The target is a CSD domain-containing protein from the DPANN group.

Target sequence: MKGTVKFFNEGKGFGFIAGEDGKEYFVHKSGLKEGVTLNENDAVTFDVEEGDRGPKAANVAKEGSEAAPKSSEDKPKDPE

Starting antibody Fv, with each chain numbered sequentially: VH: QVQLQESGPGLVKPSQTLSLTCSFSGFLLNSKHIKVGWIRQPSGKGLEWLAYINYRDEKYYNPSLKSRLTISKDTSKNQVSLKITSVTAADTAVYFCARYLAILTSYWGQGTLVTVSS VL: DIQMTQSTSSLSASVGDRVTITCRASQRIGNRLAWYQQKPGKAVKLLIYYASYLDSGVPSRFSGSGSGTDYTLTISSLQQEDFATYFCQQSYTDPWTFGQGTKLEIK

The predicted pose of the binder on its target:
Amino acid sequence: MKGTVKFFNEGKGFGFIAGEDGKEYFVHKSGLKEGVTLNENDAVTFDVEEGDRGPKAANVAKEGSEAAPKSSEDKPKDPE
Amino acid sequence: QVQLQESGPGLVKPSQTLSLTCSFSGFLLNSKHIKVGWIRQPSGKGLEWLAYINYRDEKYYNPSLKSRLTISKDTSKNQVSLKITSVTAADTAVYFCARYLAILTSYWGQGTLVTVSS
Amino acid sequence: DIQMTQSTSSLSASVGDRVTITCRASQRIGNRLAWYQQKPGKAVKLLIYYASYLDSGVPSRFSGSGSGTDYTLTISSLQQEDFATYFCQQSYTDPWTFGQGTKLEIK
Repeated sequence: MKGTVKFFNEGKGFGFIAGEDGKEYFVHKSGLKEGVTLNENDAVTFDVEEGDRGPKAANVAKEGSEAAPKSSEDKPKDPE
Repeated sequence: QVQLQESGPGLVKPSQTLSLTCSFSGFLLNSKHIKVGWIRQPSGKGLEWLAYINYRDEKYYNPSLKSRLTISKDTSKNQVSLKITSVTAADTAVYFCARYLAILTSYWGQGTLVTVSS
Repeated sequence: DIQMTQSTSSLSASVGDRVTITCRASQRIGNRLAWYQQKPGKAVKLLIYYASYLDSGVPSRFSGSGSGTDYTLTISSLQQEDFATYFCQQSYTDPWTFGQGTKLEIK
């Protein structure tokens, strides 16, 4: 599903996404794909989880930034 | 560091107006996601939400108390104030100031005891 | 208004015990539920939000679970500093309402 970030607080690690279906989805930092950071008004894609838990977003990624966007832990190896 | 500090009169006589002030630091009341408000707890009893206010001066009151409550802010002083008119002994409680972040009551003050007594 | 019910007002336990505190909402609240710890003379502390996520600095012995109308706070191995009153709160709709509290006392 596509949506727009309404709010994300880095310190608390949670926020909300306005889905294209008109619903508001809870997002926790653990539901972000690796290396993803969210800012208000970012365009995102996500999976919907849950009836009984209410609307919740999982596997959240920025639209157009699916490749390991900010994971840079590996050092380049020198070709010797 | 987010901090909230309540200031109140300690003792108020029946039928008078109770005035409370919350001074806060470590944040500004400048975002639609932040509200500052008041919760009280009578001795040995549960918590009761009273009111909150946001940066646009939008005010929300507990409907059971709305006719006696006035919340206001002073943005230049980082303060939020509550008035409760026509107090009785039922208004004796510890009064907490709190900051809300979206759906969370994320920070609380230590509380200030107000006693209504003749 | 959504009523929040904590059916147990007082609970006795010993250090090291596993403790469970329950909270029931009068309607489904979509996990918009928080748990708070209150000690006399101290600022109330947020423990858990959205039913199951720990706030920063909260010990991992605290956990939250549940969905729909029924929610649970669990302390897996009770410590001396955990004797306090615990409140649940719904944030699904205004007015946000609290349970009446469960006081956890030394046995």

All structures and binding outcomes here are computed predictions, not measurements.

## Trial 1: light Tyr50

Q: Would replacing light Tyr50 with Asp be a step backward for this binder?

A: Yes, predicted binding worsens. In the parent, meaning the best design so far, this CDR-L2 tyrosine rests against target Phe26 and hydrogen bonds to the backbone of target Arg53. The variant cannot be placed reliably on the target, probably because a short, charged Asp is a poor partner for a phenyl ring. Tyr50 stays.

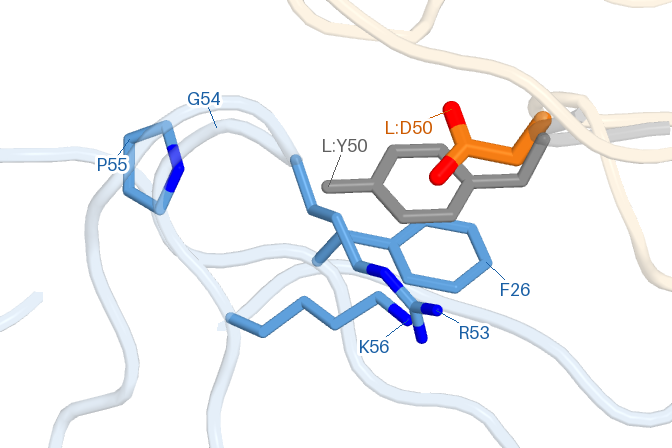
Light Tyr50 (gray) to Asp (orange), with target residues including Phe26, Arg53 and Lys56 in blue. Only one of the repeated predictions is pictured each time, with dashes for its possible hydrogen bonds; the text goes by what most predictions agree on, which may be fewer bonds.

## Trial 2: heavy Ile103 and Tyr107, light Tyr53

Q: With heavy Ile103 to Val, heavy Tyr107 to Lys and light Tyr53 to Trp, would the binder hold the target more firmly?

A: No, far less firmly in the prediction. The parent's Ile103 touches target Phe16, Tyr107 grazes target Lys12, and Tyr53 lies against target Phe26 and His28 while hydrogen bonding to Lys56. No dependable binding arrangement emerges, and the loss cannot be pinned on one replacement. All three are dropped.

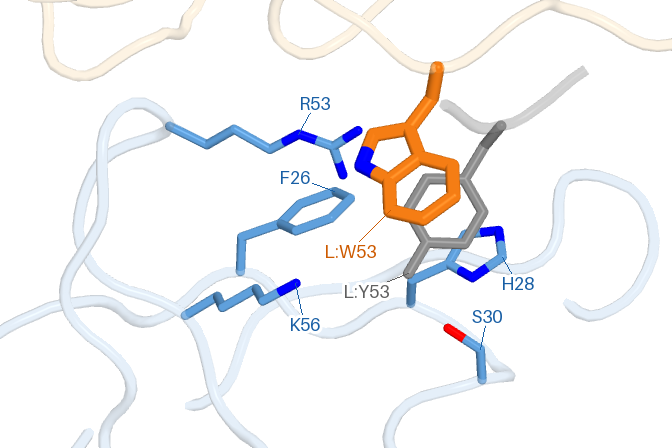
Light Tyr53 to Trp, with target Phe26, His28 and Lys56.

## Trial 3: light Tyr53

Q: Does light Tyr53 to Ser leave affinity intact?

A: No, predicted affinity drops sharply, and the binder's placement becomes uncertain. Ser keeps a hydroxyl but lacks the ring that meets target Phe26 and His28, and is probably too short to reach target Lys56. The parent keeps Tyr53.

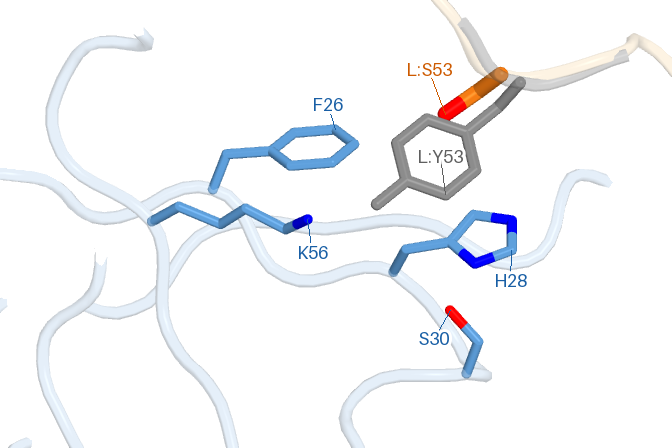
Light Tyr53 to Ser, overlaid on the parent's pose beside target Phe26, His28 and Lys56.

## Trial 4: heavy Lys59

Q: True or false: the heavy Lys59 to Thr variant binds less tightly than the parent.

A: False; computed binding is roughly equal. Neither residue makes a lasting target contact from this CDR-H2 position, which may be why losing the charge matters little. The parent is unchanged.

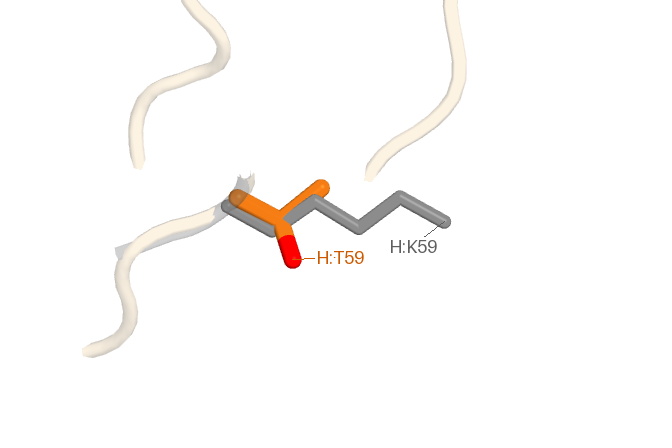
Heavy Lys59 to Thr, with the parent overlaid on the new pose and no target residue close enough to draw.

## Trial 5: light Asn31

Q: Is the interaction likely to be reinforced by light Asn31 to Gly?

A: Yes, it is predicted to strengthen. Asn31 in CDR-L1 leans on target Arg53, whereas Gly only brushes target Asp52 and Arg53. The gains appear elsewhere: light Arg32 now meets target Phe16 and forms a salt bridge with Glu24, and heavy Ile103 reaches target Phe14. A small, flexible Gly may let the loops settle closer. This variant becomes the parent.

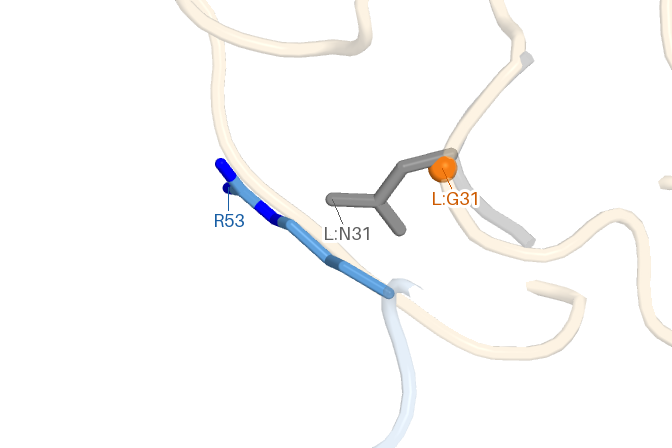
Light Asn31 to Gly beside target Arg53, with the earlier binder overlaid on the new pose.

## Trial 6: light Asp55

Q: Would light Asp55 to Glu set the binder back?

A: Yes, modelled binding worsens. Both acids form a salt bridge from CDR-L2 to target Lys12, but only Asp also nestles against that lysine. The extra methylene seems to spoil the fit despite preserving the charge, so Asp55 stays.

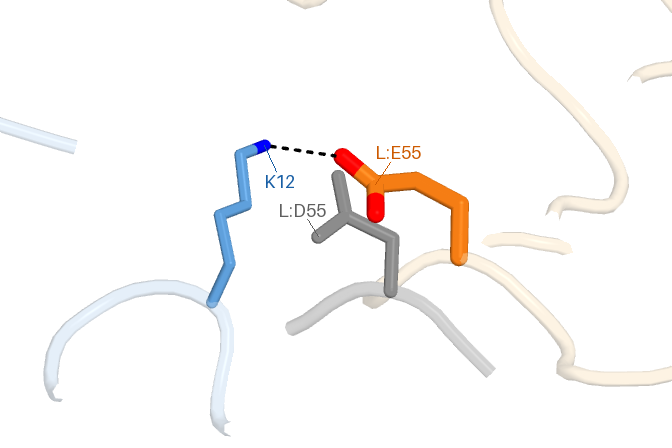
Light Asp55 to Glu beside target Lys12.

## Trial 7: heavy Leu101 and Tyr107, light Arg32

Q: Given heavy Leu101 to Asp, heavy Tyr107 to Gln and light Arg32 to Leu, would the grip be firmer?

A: No, the predicted grip is far weaker, with no trustworthy pose. In the parent, Leu101 covers target Phe7 and Asn9, Tyr107 skims target Lys12, and Arg32 engages target Phe16 and Glu24. Putting a charge beside Phe7 and removing the salt bridge to Glu24 could both hurt, but their effects are not separated. None is kept.

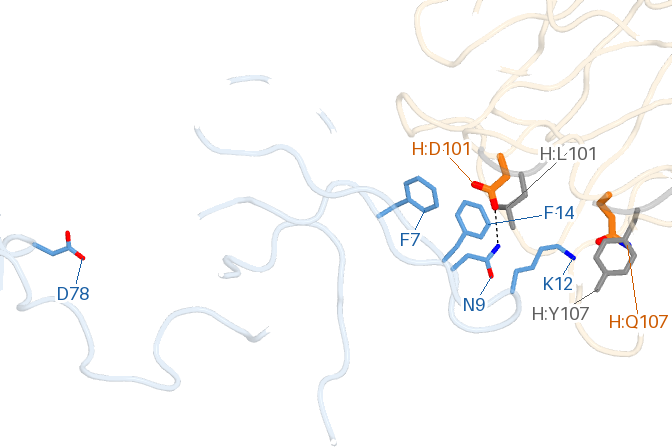
Heavy Leu101 to Asp and Tyr107 to Gln, with target Phe7, Asn9, Lys12 and Phe14.

## Trial 8: heavy Ile34

Q: Does affinity remain intact after heavy Ile34 to Trp?

A: No, computed affinity drops. Ile34 in CDR-H1 has only glancing contact with target Asp78, and Trp finds no steady partner. Heavy Leu101 gains target Phe14 and heavy Leu104 gains target Phe16 and Phe26, but heavy Ile103 loses target Phe14 and Phe16, and heavy His33 loses its hydrogen bond to target Glu40. The bulky ring apparently shifts the surrounding loops at a net cost. Ile34 stays.

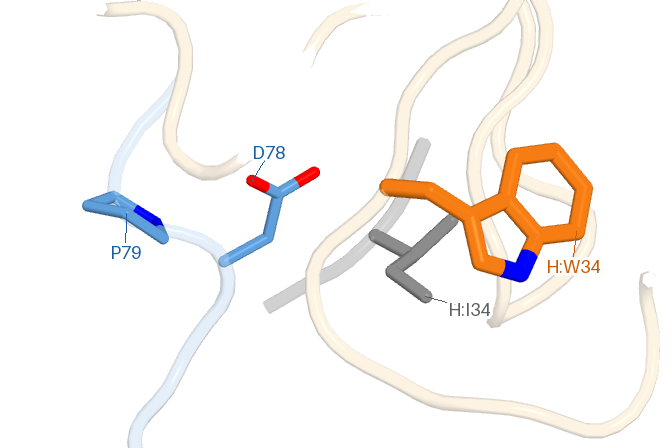
Heavy Ile34 to Trp, with target Asp78 and Pro79.

## Trial 9: light Ser52

Q: True or false: light Ser52 to Glu gives looser binding than the parent's.

A: False; the variant is predicted to bind more tightly. Ser52 in CDR-L2 hydrogen bonds to target Arg53. Glu lies along that arginine and forms salt bridges with both it and target Lys56, so a longer, negative side chain appears well matched to this positive patch. Glu52 is carried forward.

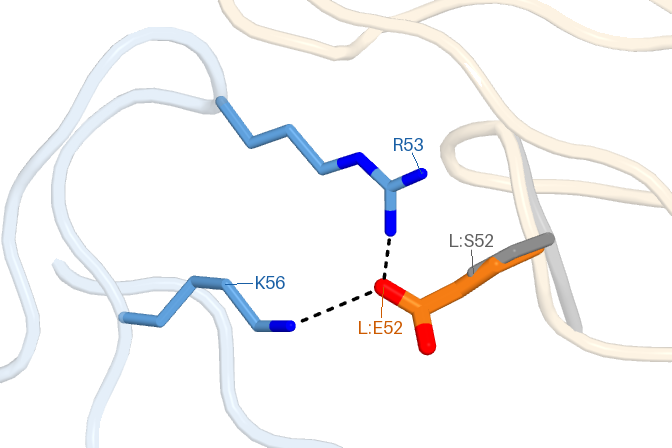
Light Ser52 to Glu, with target Arg53 and Lys56.

## Trial 10: heavy Ala102

Q: Is heavy Ala102 to Glu likely to reinforce the interaction?

A: Yes, the modelled interaction is stronger. Both residues sit against target Phe7 and Phe14 from CDR-H3, and no new salt bridge appears, so the contacts do not explain the gain. Glu102 joins the parent.

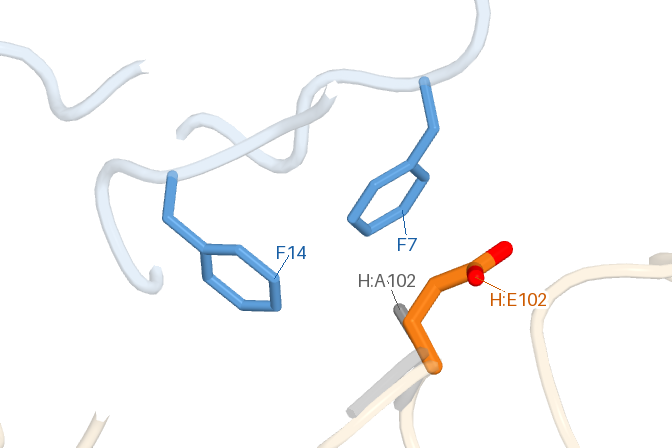
Heavy Ala102 to Glu, with target Phe7 and Phe14.

## Trial 11: heavy Tyr60 and Thr105, light Pro95

Q: Would heavy Tyr60 to Trp, heavy Thr105 to Ile and light Pro95 to His together be a step backward?

A: No, a step forward in predicted binding. These positions lie in CDR-H2, CDR-H3 and CDR-L3 respectively, and none touches the target consistently before or after. The contacts offer no explanation, and no single replacement can take the credit. All three pass into the parent.

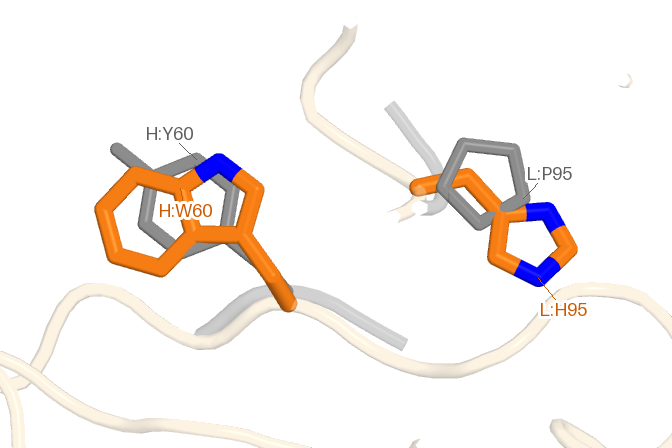
Heavy Tyr60 to Trp and light Pro95 to His, with no target residue near enough to show.

## Trial 12: light Tyr49

Q: With light Tyr49 changed to Trp, would the binder hold on more firmly?

A: No, it is predicted to hold far less firmly. This framework tyrosine contacts target Phe14 and His28, and hydrogen bonds to His28 and the backbone of target Lys12. Trp presses on target Lys12, Phe14 and Phe26 but makes neither bond, and light Asp55 loses its snug contact with Lys12. A larger ring seems no substitute for a well-placed hydroxyl. Tyr49 stays.

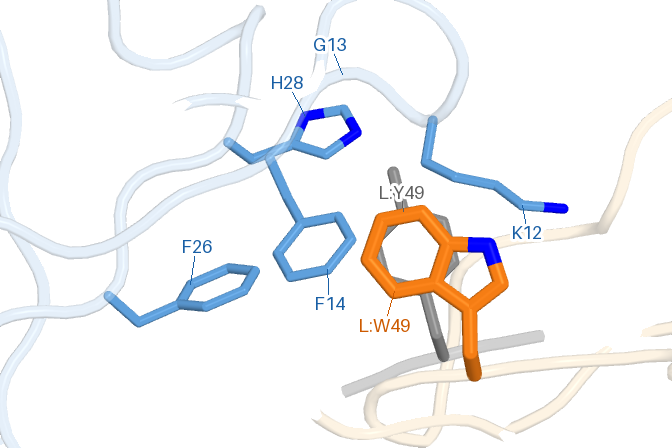
Light Tyr49 to Trp, with target Lys12, Phe14, Phe26 and His28.

## Trial 13: heavy Leu104, light Tyr50 and Tyr53

Q: Do heavy Leu104 to Tyr, light Tyr50 to Asn and light Tyr53 to Trp leave affinity intact?

A: No, expected affinity falls steeply, and the complex cannot be modelled with confidence. The parent's Leu104 touches target Phe14, while both tyrosines engage target Phe26 and Lys56. Trp53 also features in trial 2, but never alone, so its share of the loss is unknown. The parent stands.

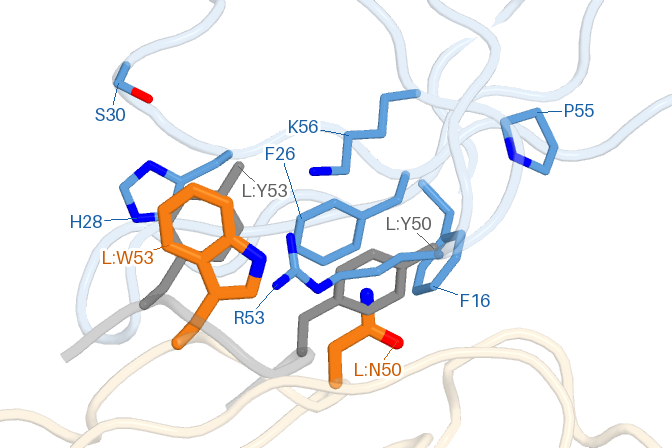
Light Tyr53 to Trp and Tyr50 to Asn, with target Phe26, His28, Arg53 and Lys56.

## Trial 14: light Gly30

Q: True or false: the light Gly30 to Trp variant binds less tightly than the parent.

A: False; predicted binding is about equal. Gly30 in CDR-L1 sits at the fringe of target Asp52, Arg53 and Gly54. Trp makes fuller contact with Asp52, but the backbone hydrogen bond between that residue and light Gly68 disappears. Gain and loss may cancel, and Gly30 stays.

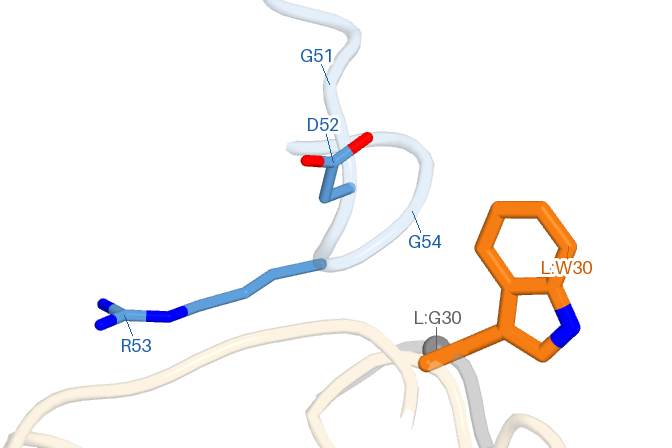
Light Gly30 to Trp, with target Asp52, Arg53 and Gly54.

## Trial 15: heavy Leu104

Q: Is the interaction likely to be reinforced by heavy Leu104 to Gly?

A: No, the prediction has it severely undermined. Gly gives up the leucine's contact with target Phe14. Heavy Leu101 also parts from target Phe7 and Asn9, and heavy His33 loses its hydrogen bond to target Glu40, suggesting that Leu104 helps brace the heavy-chain loops. The replacement is not kept.

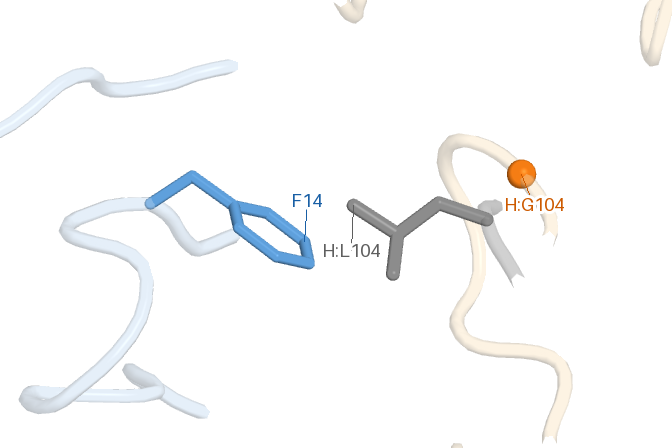
Heavy Leu104 to Gly beside target Phe14.

## The best design and what the target wants

The best design is the parent formed in trial 11, predicted to bind far better than the start. It carries light Gly31, Glu52 and His95 with heavy Trp60, Glu102 and Ile105.

Its sequence: VH: QVQLQESGPGLVKPSQTLSLTCSFSGFLLNSKHIKVGWIRQPSGKGLEWLAYINYRDEKWYNPSLKSRLTISKDTSKNQVSLKITSVTAADTAVYFCARYLEILISYWGQGTLVTVSS VL: DIQMTQSTSSLSASVGDRVTITCRASQRIGGRLAWYQQKPGKAVKLLIYYAEYLDSGVPSRFSGSGSGTDYTLTISSLQQEDFATYFCQQSYTDHWTFGQGTKLEIK

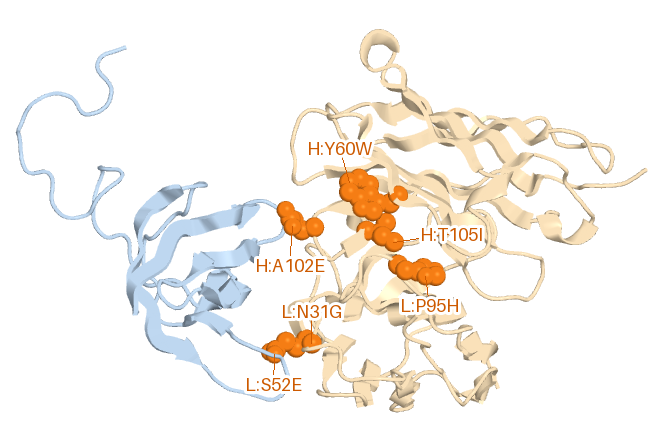
The final complex, with the target pale blue, the binder pale orange and side chains that differ from the start as orange spheres.

The predictions favor covering the target's exposed aromatic rings. Aliphatic heavy Leu101, Ile103 and Leu104 lie over target Phe7, Phe14 and Phe16, although Glu does better than Ala at heavy 102. Tyrosines at light 49, 50 and 53 combine ring contacts on target Phe14, Phe26 and His28 with hydrogen bonds.

Around that core, they favor complementary charges: light Glu52 for target Arg53 and Lys56, and light Asp55 for target Lys12. Light Arg28, light Arg32 and heavy Lys32 pair with target Asp52, Glu24 and Glu40 respectively, though none is tested alone. Gly is preferred to Asn at light 31.

The predictions argue against removing the rings of light Tyr50 or Tyr53, stripping the side chain from heavy Leu104, lengthening light Asp55, or placing Trp at light 49 or heavy 34.